User: How can a binder grip a surface where exposed charges sit among greasy side chains? My target is serine hydroxymethyltransferase from Fusobacterium, and my binder is a nanobody.

Target: MKWKNKDNGGDIMIKDLKAQAEKAINEVNFRYSRGMKFFLEDLMAVQVCLNETNYSSFKGYLSNKLQNEKIAVPTWINGKKGFMKKY

Starting nanobody: QVQLQESGGGLVQPGGSLRLSCAASGSTFPLLAMGWYRQVPGKERELVATISRIGFTDFADSARGRFTISRGNAKNTVYLQMNNLKPEDTAVYYCWSRESEDTPKLTWGQGTQVTVSS

Backbone model:
Amino acid sequence: MKWKNKDNGGDIMIKDLKAQAEKAINEVNFRYSRGMKFFLEDLMAVQVCLNETNYSSFKGYLSNKLQNEKIAVPTWINGKKGFMKKY
Amino acid sequence: QVQLQESGGGLVQPGGSLRLSCAASGSTFPLLAMGWYRQVPGKERELVATISRIGFTDFADSARGRFTISRGNAKNTVYLQMNNLKPEDTAVYYCWSRESEDTPKLTWGQGTQVTVSS
């Protein structure tokens, strides 16, 4: 998966997005207990907001990371896709 | 349609403080995210700070530790408190918002000038 902003190449952006995903994961673990529901958009990092392609890619990356690390699972929140803290 | 209006810019000495405000109109529900960009003439815009409707924040490295961001969800207002201002903070500051989680649509304000000079 490649992420780019307007200015620069992928290695710097990939590292920045991974650090931002770790920040989001830390916030999920700090803010939510088992069974609580949330939207990924509420945990988006600053640099992702500059680029629509990176926004969509980061959302997908964060979704997969939450599931693969057994932190949260997809759920419905008032008819919209969200996540539920599992562990 | 969401419209954004910035205020609070001006001239300030190095080391000084300013508080920027942005009011959104055209929405009765909390916007997904709000924040601030800045642009120095001849350069591209850079993101300064963002805040989600749940209060999750992030900052550019140049602003971290000196700036704080807050919002009032009931009126969709966002504030940027800028402390210990430096000449390199001189720029036009734009409010921005993201209306919904379904698509990444951004709305921009008209900008407010911040000048840091002795």
């Amino acid at each position: 998966m490649k992420w780019k902003n307007k200015d620069n190449g992928g290695d710097i952006m990939i590292k920045d997005l991974k650090a931002q995903a770790e920040k989001a994961i830390n916030e999920v673990n700090f803010r939510y207990s088992r069974g609580m529901k949330f939207f990924l958009e509420d945990l988006m990092a600053v640099q992702v907001c500059l680029n629509e392609t990176n926004y969509s890619s980061f959302k997908g990356y964060l979704s997969n990371k939450l599931q693969n690390e057994k932190i949260a699972v997809p759920t419905w929140i008032n008819g919209k896709k969200g996540f539920m803290k599992k562990y | 349609q969401v419209q954004l209006q910035e205020s609070g810019g001006g001239l300030v000495q190095p080391g000084g403080s300013l508080r920027l405000s942005c009011a959104a109109s055209g929405s009765t529900f909390p916007l997904l995210a709000m924040g601030w960009y800045r642009q120095v003439p001849g350069k591209e815009r850079e993101l300064v700070a963002t805040i989600s409707r749940i209060g999750f924040t992030d900052f550019a490295d140049s602003a971290r530790g000196r700036f704080t961001i807050s919002r009032g969800n009931a009126k969709n207002t966002v504030y940027l408190q800028m402390n210990n201002l430096k000449p390199e903070d001189t720029a036009v500051y734009y409010c921005w918002s993201r209306e919904s989680e379904d698509t990444p649509k951004l709305t921009w304000g008209q900008g407010t000038q911040v000048t840091v000079s002795s």

Reply: It has to cover the nonpolar groups while leaving the charged ones a partner or access to water. This site mixes acidic Glu41 and Asp42 and basic Arg31 and Lys80 with Tyr32, Met44, Leu50 and Tyr55. Every structure and binding outcome here is computed, not measured. Numbering runs sequentially along each chain, without an antibody scheme, and each design is compared with the template, meaning the best design so far.

User: Is swapping the binder's Leu32 to Val, in CDR1, expected to enhance or reduce affinity?

Reply: It is expected to do neither, so the template stays. Both side chains rest against the target's Glu41, suggesting that a shorter branched group covers it adequately.

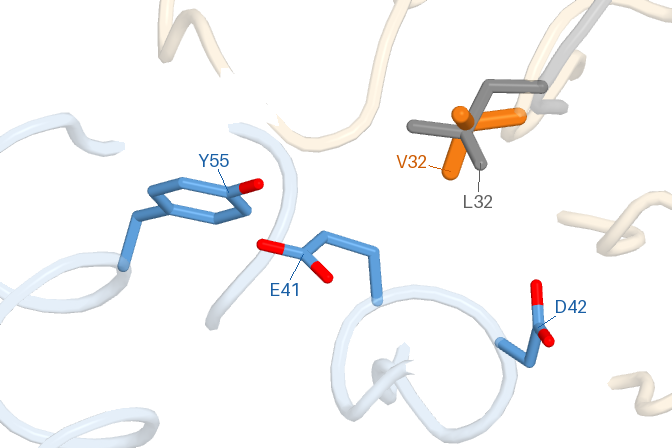
Leu32 to Val, with the old side chain gray, the new one orange, and target Glu41, Asp42 and Tyr55 blue. Only one of the repeated predictions is pictured each time, with dashes for its possible hydrogen bonds; the description keeps to bonds found in a majority of the models.

User: Imagine Leu32 to Ala with Asp58 to Gly in CDR2. How would affinity compare?

Reply: Predicted affinity is lower. In the template, Leu32 touches target Glu41, while Asp58 has no steady partner. The variant cannot be placed reliably, and either lost packing or a loop loosened by glycine could be responsible.

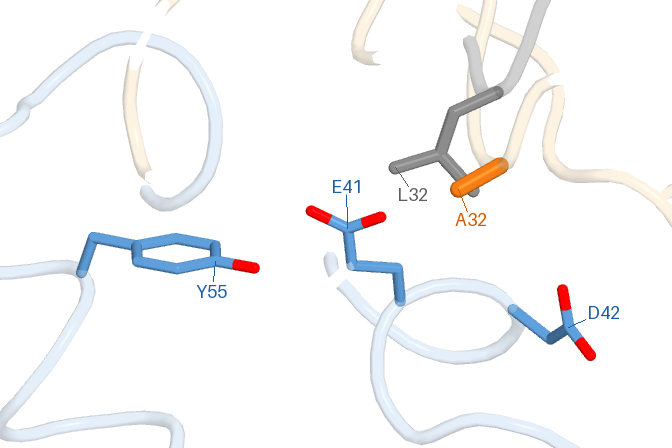
Leu32 to Ala beside target Glu41, Asp42 and Tyr55.

User: A colleague thinks Phe56 to Tyr, in CDR2, weakens binding. Does it?

Reply: No, predicted binding is far stronger, and this becomes the template. Phenylalanine only grazes the target, whereas tyrosine settles against its Arg31, Tyr32, Asp42 and Met44 and hydrogen-bonds to Tyr32. The added hydroxyl plausibly anchors the ring. In CDR3, Trp96 and Arg98 gain contacts with target Leu50, while Glu101 trades its salt bridge to target Lys80 for a hydrogen bond to Tyr55.

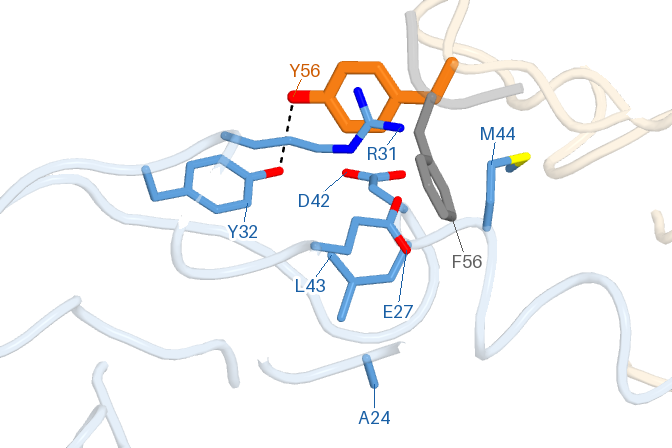
Phe56 to Tyr among target Arg31, Tyr32, Asp42 and Met44.

User: Is binding gained or reduced with Arg53 to Gln plus Tyr56 to His, both in CDR2?

Reply: Greatly reduced in the prediction, with no dependable bound structure. Glutamine cannot reproduce Arg53's salt bridge to target Asp42, and histidine lacks tyrosine's reach toward target Tyr32. Either loss could matter.

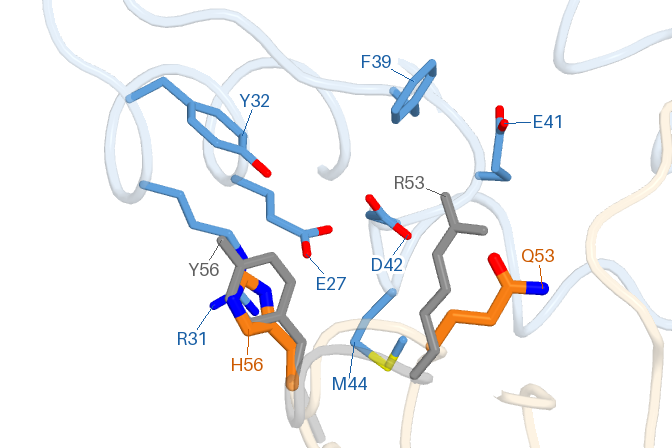
Arg53 to Gln and Tyr56 to His, overlaid on the template's pose, near target Arg31, Tyr32 and Asp42.

User: Should Tyr56 to Lys, with Lys105 to His in CDR3, enhance or reduce affinity?

Reply: The pair is expected to reduce it sharply. It removes the ring lying against target Arg31 and Tyr32 and changes the residue touching target Glu52. Lysine might also be repelled by Arg31, but the variant's placement is too uncertain to tell.

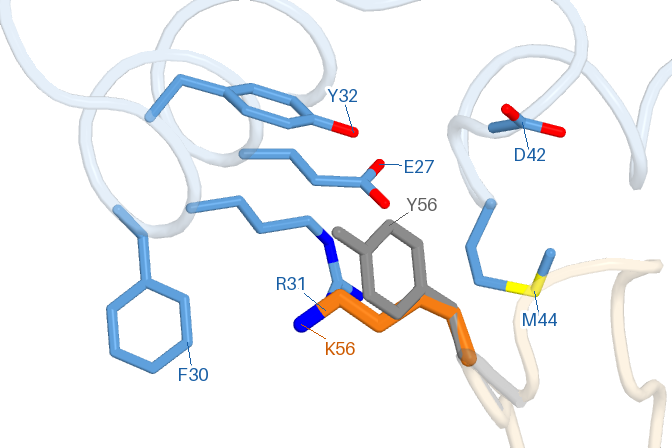
Tyr56 to Lys, overlaid on the template's pose, near target Arg31, Tyr32 and Met44.

User: Suppose the only difference is Tyr56 to Leu. How does affinity compare?

Reply: Modelled affinity is far lower, and no convincing complex emerges. Leucine is hydrophobic but has neither a flat ring nor a hydroxyl for target Tyr32. Together with the phenylalanine comparison, this suggests that greasiness alone is insufficient here.

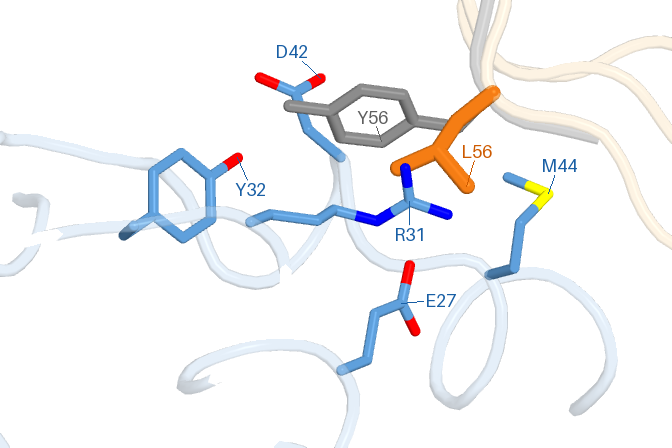
Tyr56 to Leu, overlaid on the template's pose, near target Arg31, Tyr32 and Asp42.

User: My colleague suspects that Glu101 to Gln, in CDR3, binds more poorly. Is that so?

Reply: No, predicted binding is comparable, and the template stays. Glutamate sits near the like charge of target Glu41 but bonds with target Tyr55 and Lys59. Glutamine instead hydrogen-bonds to Glu41 and touches target Phe39 and Lys80. Elsewhere, binder Arg45 reaches target Lys4 and Asn5, while Arg98 loses backbone bonds to target Gln47 and Leu50. Gains and losses appear to cancel.

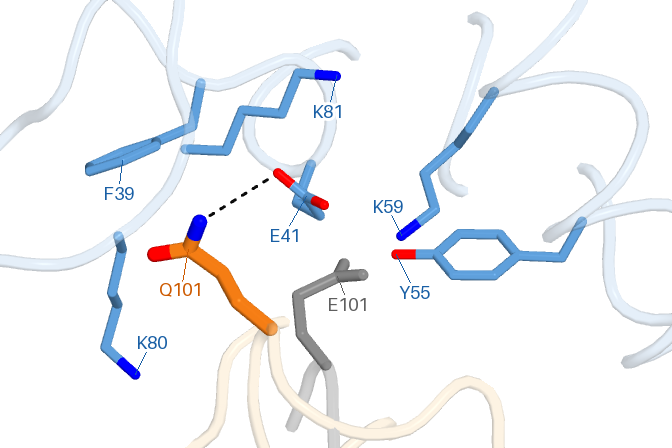
Glu101 to Gln among target Phe39, Glu41, Tyr55, Lys59 and Lys80.

User: Does binding rise or fall with Thr50 to Val and Arg53 to Phe, both in CDR2?

Reply: It is predicted to fall steeply, leaving the binding geometry unresolved. Thr50 touches target Met44, and valine keeps its size without its hydroxyl. Phenylalanine removes the charge paired with target Asp42, a plausible cause that this design cannot isolate.

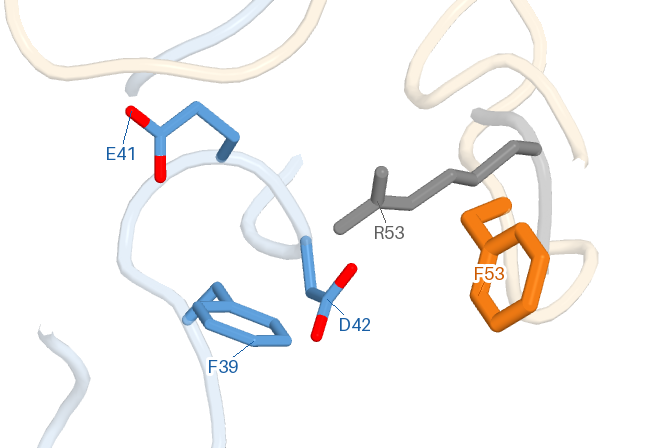
Arg53 to Phe near target Phe39, Glu41 and Asp42.

User: Would Leu32 to Tyr with Asp58 to Gly be enhancing or reducing?

Reply: Strongly reducing, by prediction. In this template Leu32 meets target Glu41, and Asp58 lies against target Met44. Tyrosine may crowd its neighbor, while glycine leaves no side chain for packing, though there is no trustworthy structure to confirm either.

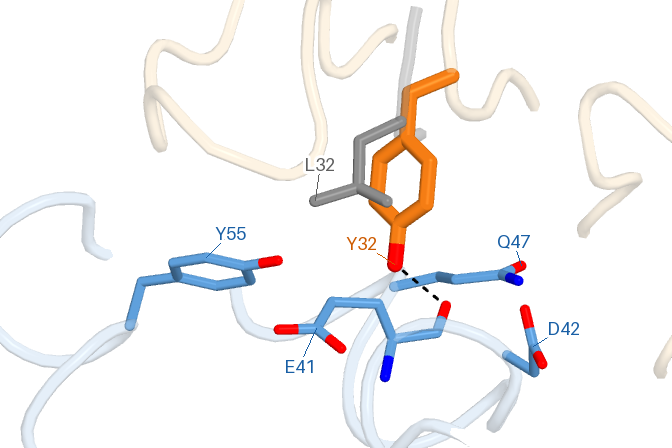
Leu32 to Tyr near target Glu41, Asp42, Gln47 and Tyr55.

User: Picture Trp96 to Tyr and Pro104 to His, both in CDR3. Where does affinity land?

Reply: Far below the template's in the model, and the binder shifts. Tryptophan rests on target Leu50, which the smaller tyrosine merely brushes. His104 keeps proline's contact with target Tyr55 and adds a hydrogen bond to Lys59, but binder Glu101 lets go of Tyr55, and Arg98 loses its bond to the Leu50 backbone. A new hydrogen bond can accompany a poorer overall fit.

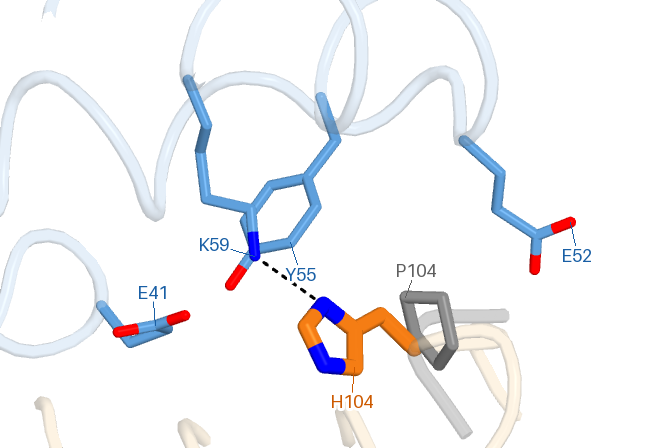
Pro104 to His near target Glu52, Tyr55 and Lys59.

User: My colleague expects weaker binding from Leu32 to Glu with Ile54 to Asp in CDR2. Do you agree?

Reply: Yes, predicted binding is much weaker, with no settled arrangement. Leu32 and Ile54 lie against target Glu41 and Asp42, respectively. The swaps would put acid beside acid, so repulsion is a reasonable inference.

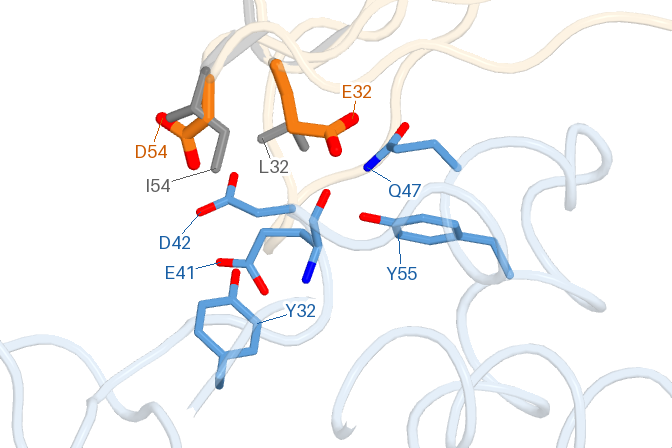
Leu32 to Glu and Ile54 to Asp, overlaid on the template's pose, near target Glu41 and Asp42.

User: Is binding gained or reduced with Ile54 to Val?

Reply: Neither, as computed, so isoleucine stays. Valine preserves the contact with target Asp42, and framework Leu47 picks up target Leu50. Isoleucine's extra carbon seems dispensable.

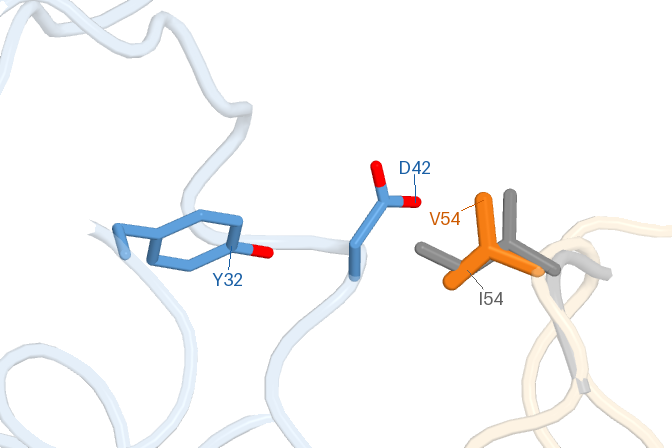
Ile54 to Val beside target Tyr32 and Asp42.

User: Are Ser52 to Pro and Ile54 to Trp, together in CDR2, likely to enhance or reduce affinity?

Reply: A large reduction is expected, and the complex is poorly defined. Ser52 skims target Asp42 and Met44, while Ile54 leans on Asp42. Proline could distort the loop, or tryptophan could be too bulky.

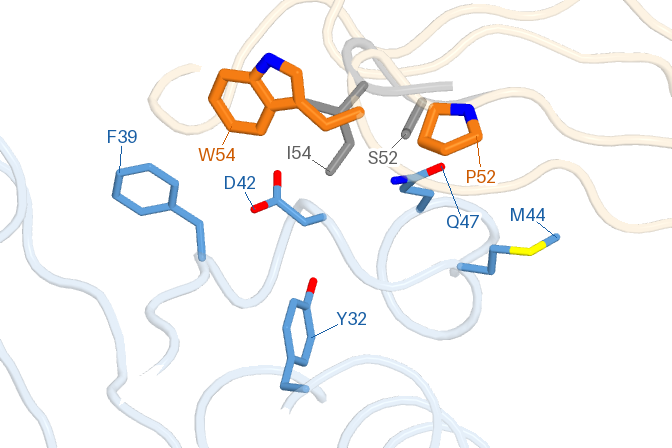
Ser52 to Pro and Ile54 to Trp near target Tyr32, Asp42 and Met44.

User: Imagine Ser52 to Ala alone. How would that compare?

Reply: Predicted affinity is far lower, without a reliable placement. Serine's faint contact with target Asp42 and Met44 does not explain this. Its hydroxyl may help hold CDR2 in shape.

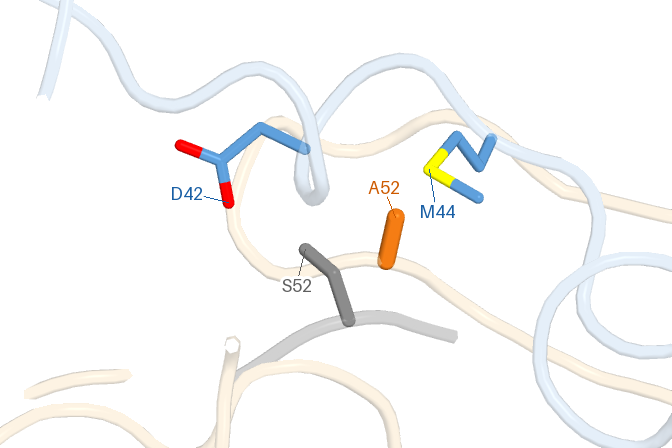
Ser52 to Ala beside target Asp42 and Met44.

User: Does Thr57 to Ala with Asp58 to Gln, in CDR2, bind more poorly, as my colleague believes?

Reply: Yes, much more poorly in the prediction, which yields no clear binding mode. Thr57 hardly reaches target Met44, whereas Asp58 rests against it. These modest contacts leave the size of the loss unexplained.

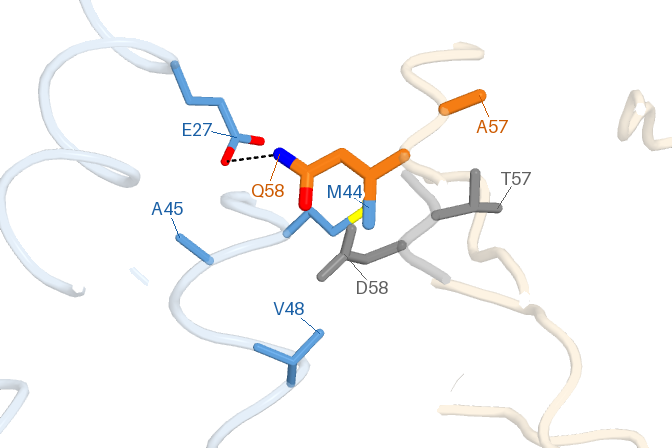
Thr57 to Ala and Asp58 to Gln near target Met44, Ala45 and Val48.

User: Is binding gained or lost with Arg98 to Phe in CDR3?

Reply: The model predicts a heavy loss and cannot place the binder with confidence. Arginine hydrogen-bonds to the target backbone at Gln47, Cys49 and Leu50, bonds to Gln47's side chain, and lies against Tyr55. Phenylalanine could offer packing, but its ring cannot donate those bonds, which probably explains the drop.

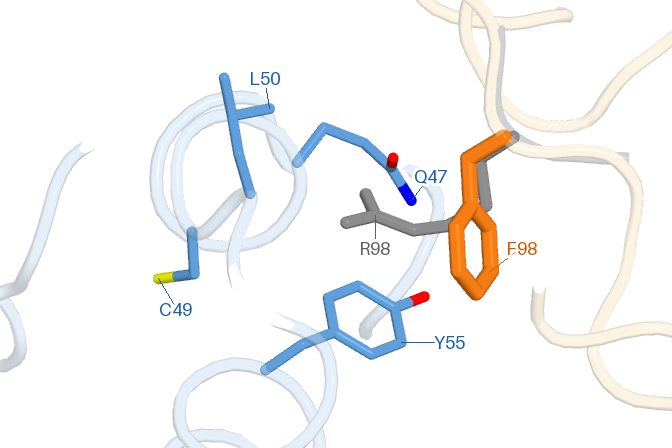
Arg98 to Phe, overlaid on the template's pose, near target Gln47, Cys49, Leu50 and Tyr55.

User: Is Thr50 to Leu with Glu101 to Gln expected to enhance or reduce affinity?

Reply: It is expected to enhance it, and both swaps enter the template. Threonine touches only target Met44, while leucine also reaches Gln47 and Val48. Gln101 again replaces a like-charge encounter with a hydrogen bond to target Glu41. Binder Asp102 gains a salt bridge to target Lys80, and Leu106's backbone bonds to target Glu52, although Arg98 loses its bond to target Leu50. Since Gln101 alone changes little, the benefit likely comes from leucine or the combination.

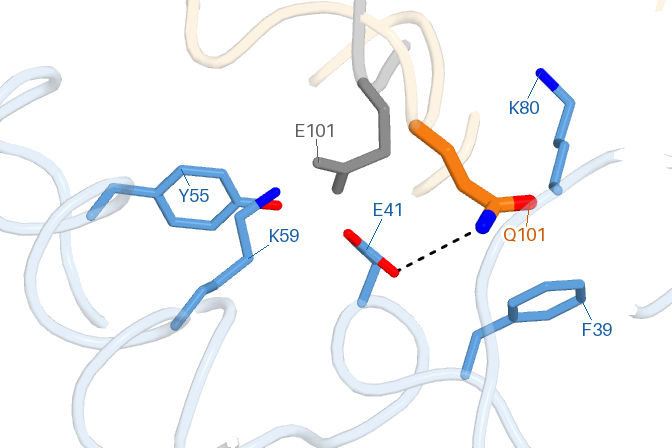
Glu101 to Gln near target Phe39, Glu41 and Lys80.

User: Consider Arg53 to Tyr with Trp96 to Gln. How would affinity compare?

Reply: It is predicted to be far lower, with no credible docking. The salt bridge to target Asp42 is again removed. Trp96 only grazes target Gln47 in this template, but it may support the binder's own structure, so neither swap can take sole blame.

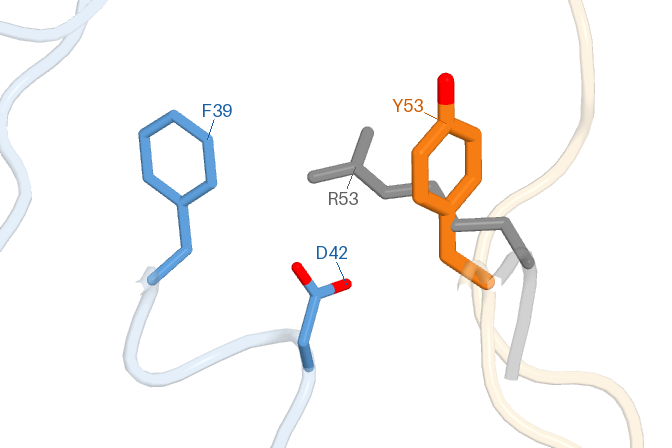
Arg53 to Tyr, overlaid on the template's pose, near target Phe39 and Asp42.

User: My colleague thinks Ile54 to Leu, with Leu106 to Ile in CDR3, weakens binding. What is your view?

Reply: Predicted binding is stronger, and both swaps are carried forward. Position 54 still meets target Asp42, and position 106 still meets target Leu50, though without its backbone bond to Glu52. Target Met44 gains binder Ser52 and loses Tyr56 as a partner, while Pro104 leaves target Glu52. The contacts do not clearly explain the gain, but altered branching may improve the fit.

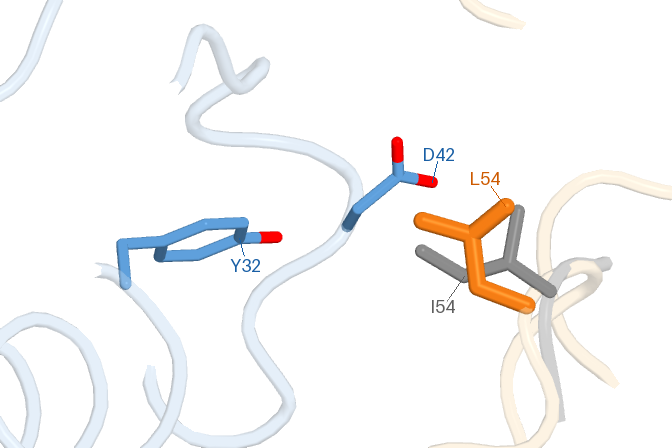
Ile54 to Leu beside target Tyr32 and Asp42.

User: Which design comes out best overall?

Reply: This last template, which is predicted to bind far better than the start and has a confidently modelled interface. It carries Thr50 to Leu, Ile54 to Leu, Phe56 to Tyr, Glu101 to Gln and Leu106 to Ile.

Final nanobody: QVQLQESGGGLVQPGGSLRLSCAASGSTFPLLAMGWYRQVPGKERELVALISRLGYTDFADSARGRFTISRGNAKNTVYLQMNNLKPEDTAVYYCWSRESQDTPKITWGQGTQVTVSS

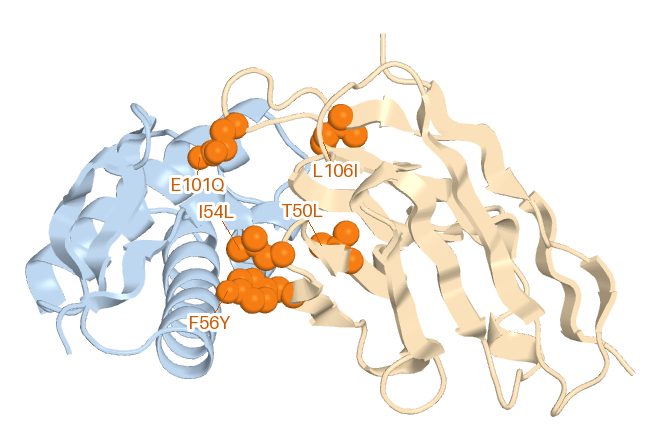
The final complex, with the target pale blue, the binder pale orange and the side chains that differ from the start as orange spheres.

User: What does this target want from a binder?

Reply: The predictions most clearly favor tyrosine at binder position 56, with a ring for target Arg31 and Tyr32 and a hydroxyl for the latter, and arginine at 98, donating hydrogen bonds to the target backbone around Gln47 and Cys49. They also favor serine at 52 despite its light contact. Arginine at 53, paired with target Asp42, and aspartate at 58, against target Met44, look worth keeping, though that evidence comes only from paired swaps.

Around these anchors, the predictions favor medium aliphatic side chains at 32 and 54, against target Glu41 and Asp42. They favor leucine at 50, reaching target Gln47 and Val48, in combination with neutral glutamine at 101 beside target Glu41. Binder Tyr37, Trp96, Ile106 and Trp108 provide hydrophobic cover for the target's Leu50.

The changes to avoid are those that strip the hydrogen-bonding groups from 52, 56 or 98 and, less certainly, those that remove the charge at 53 or put acids or bulky aromatics at 32 and 54.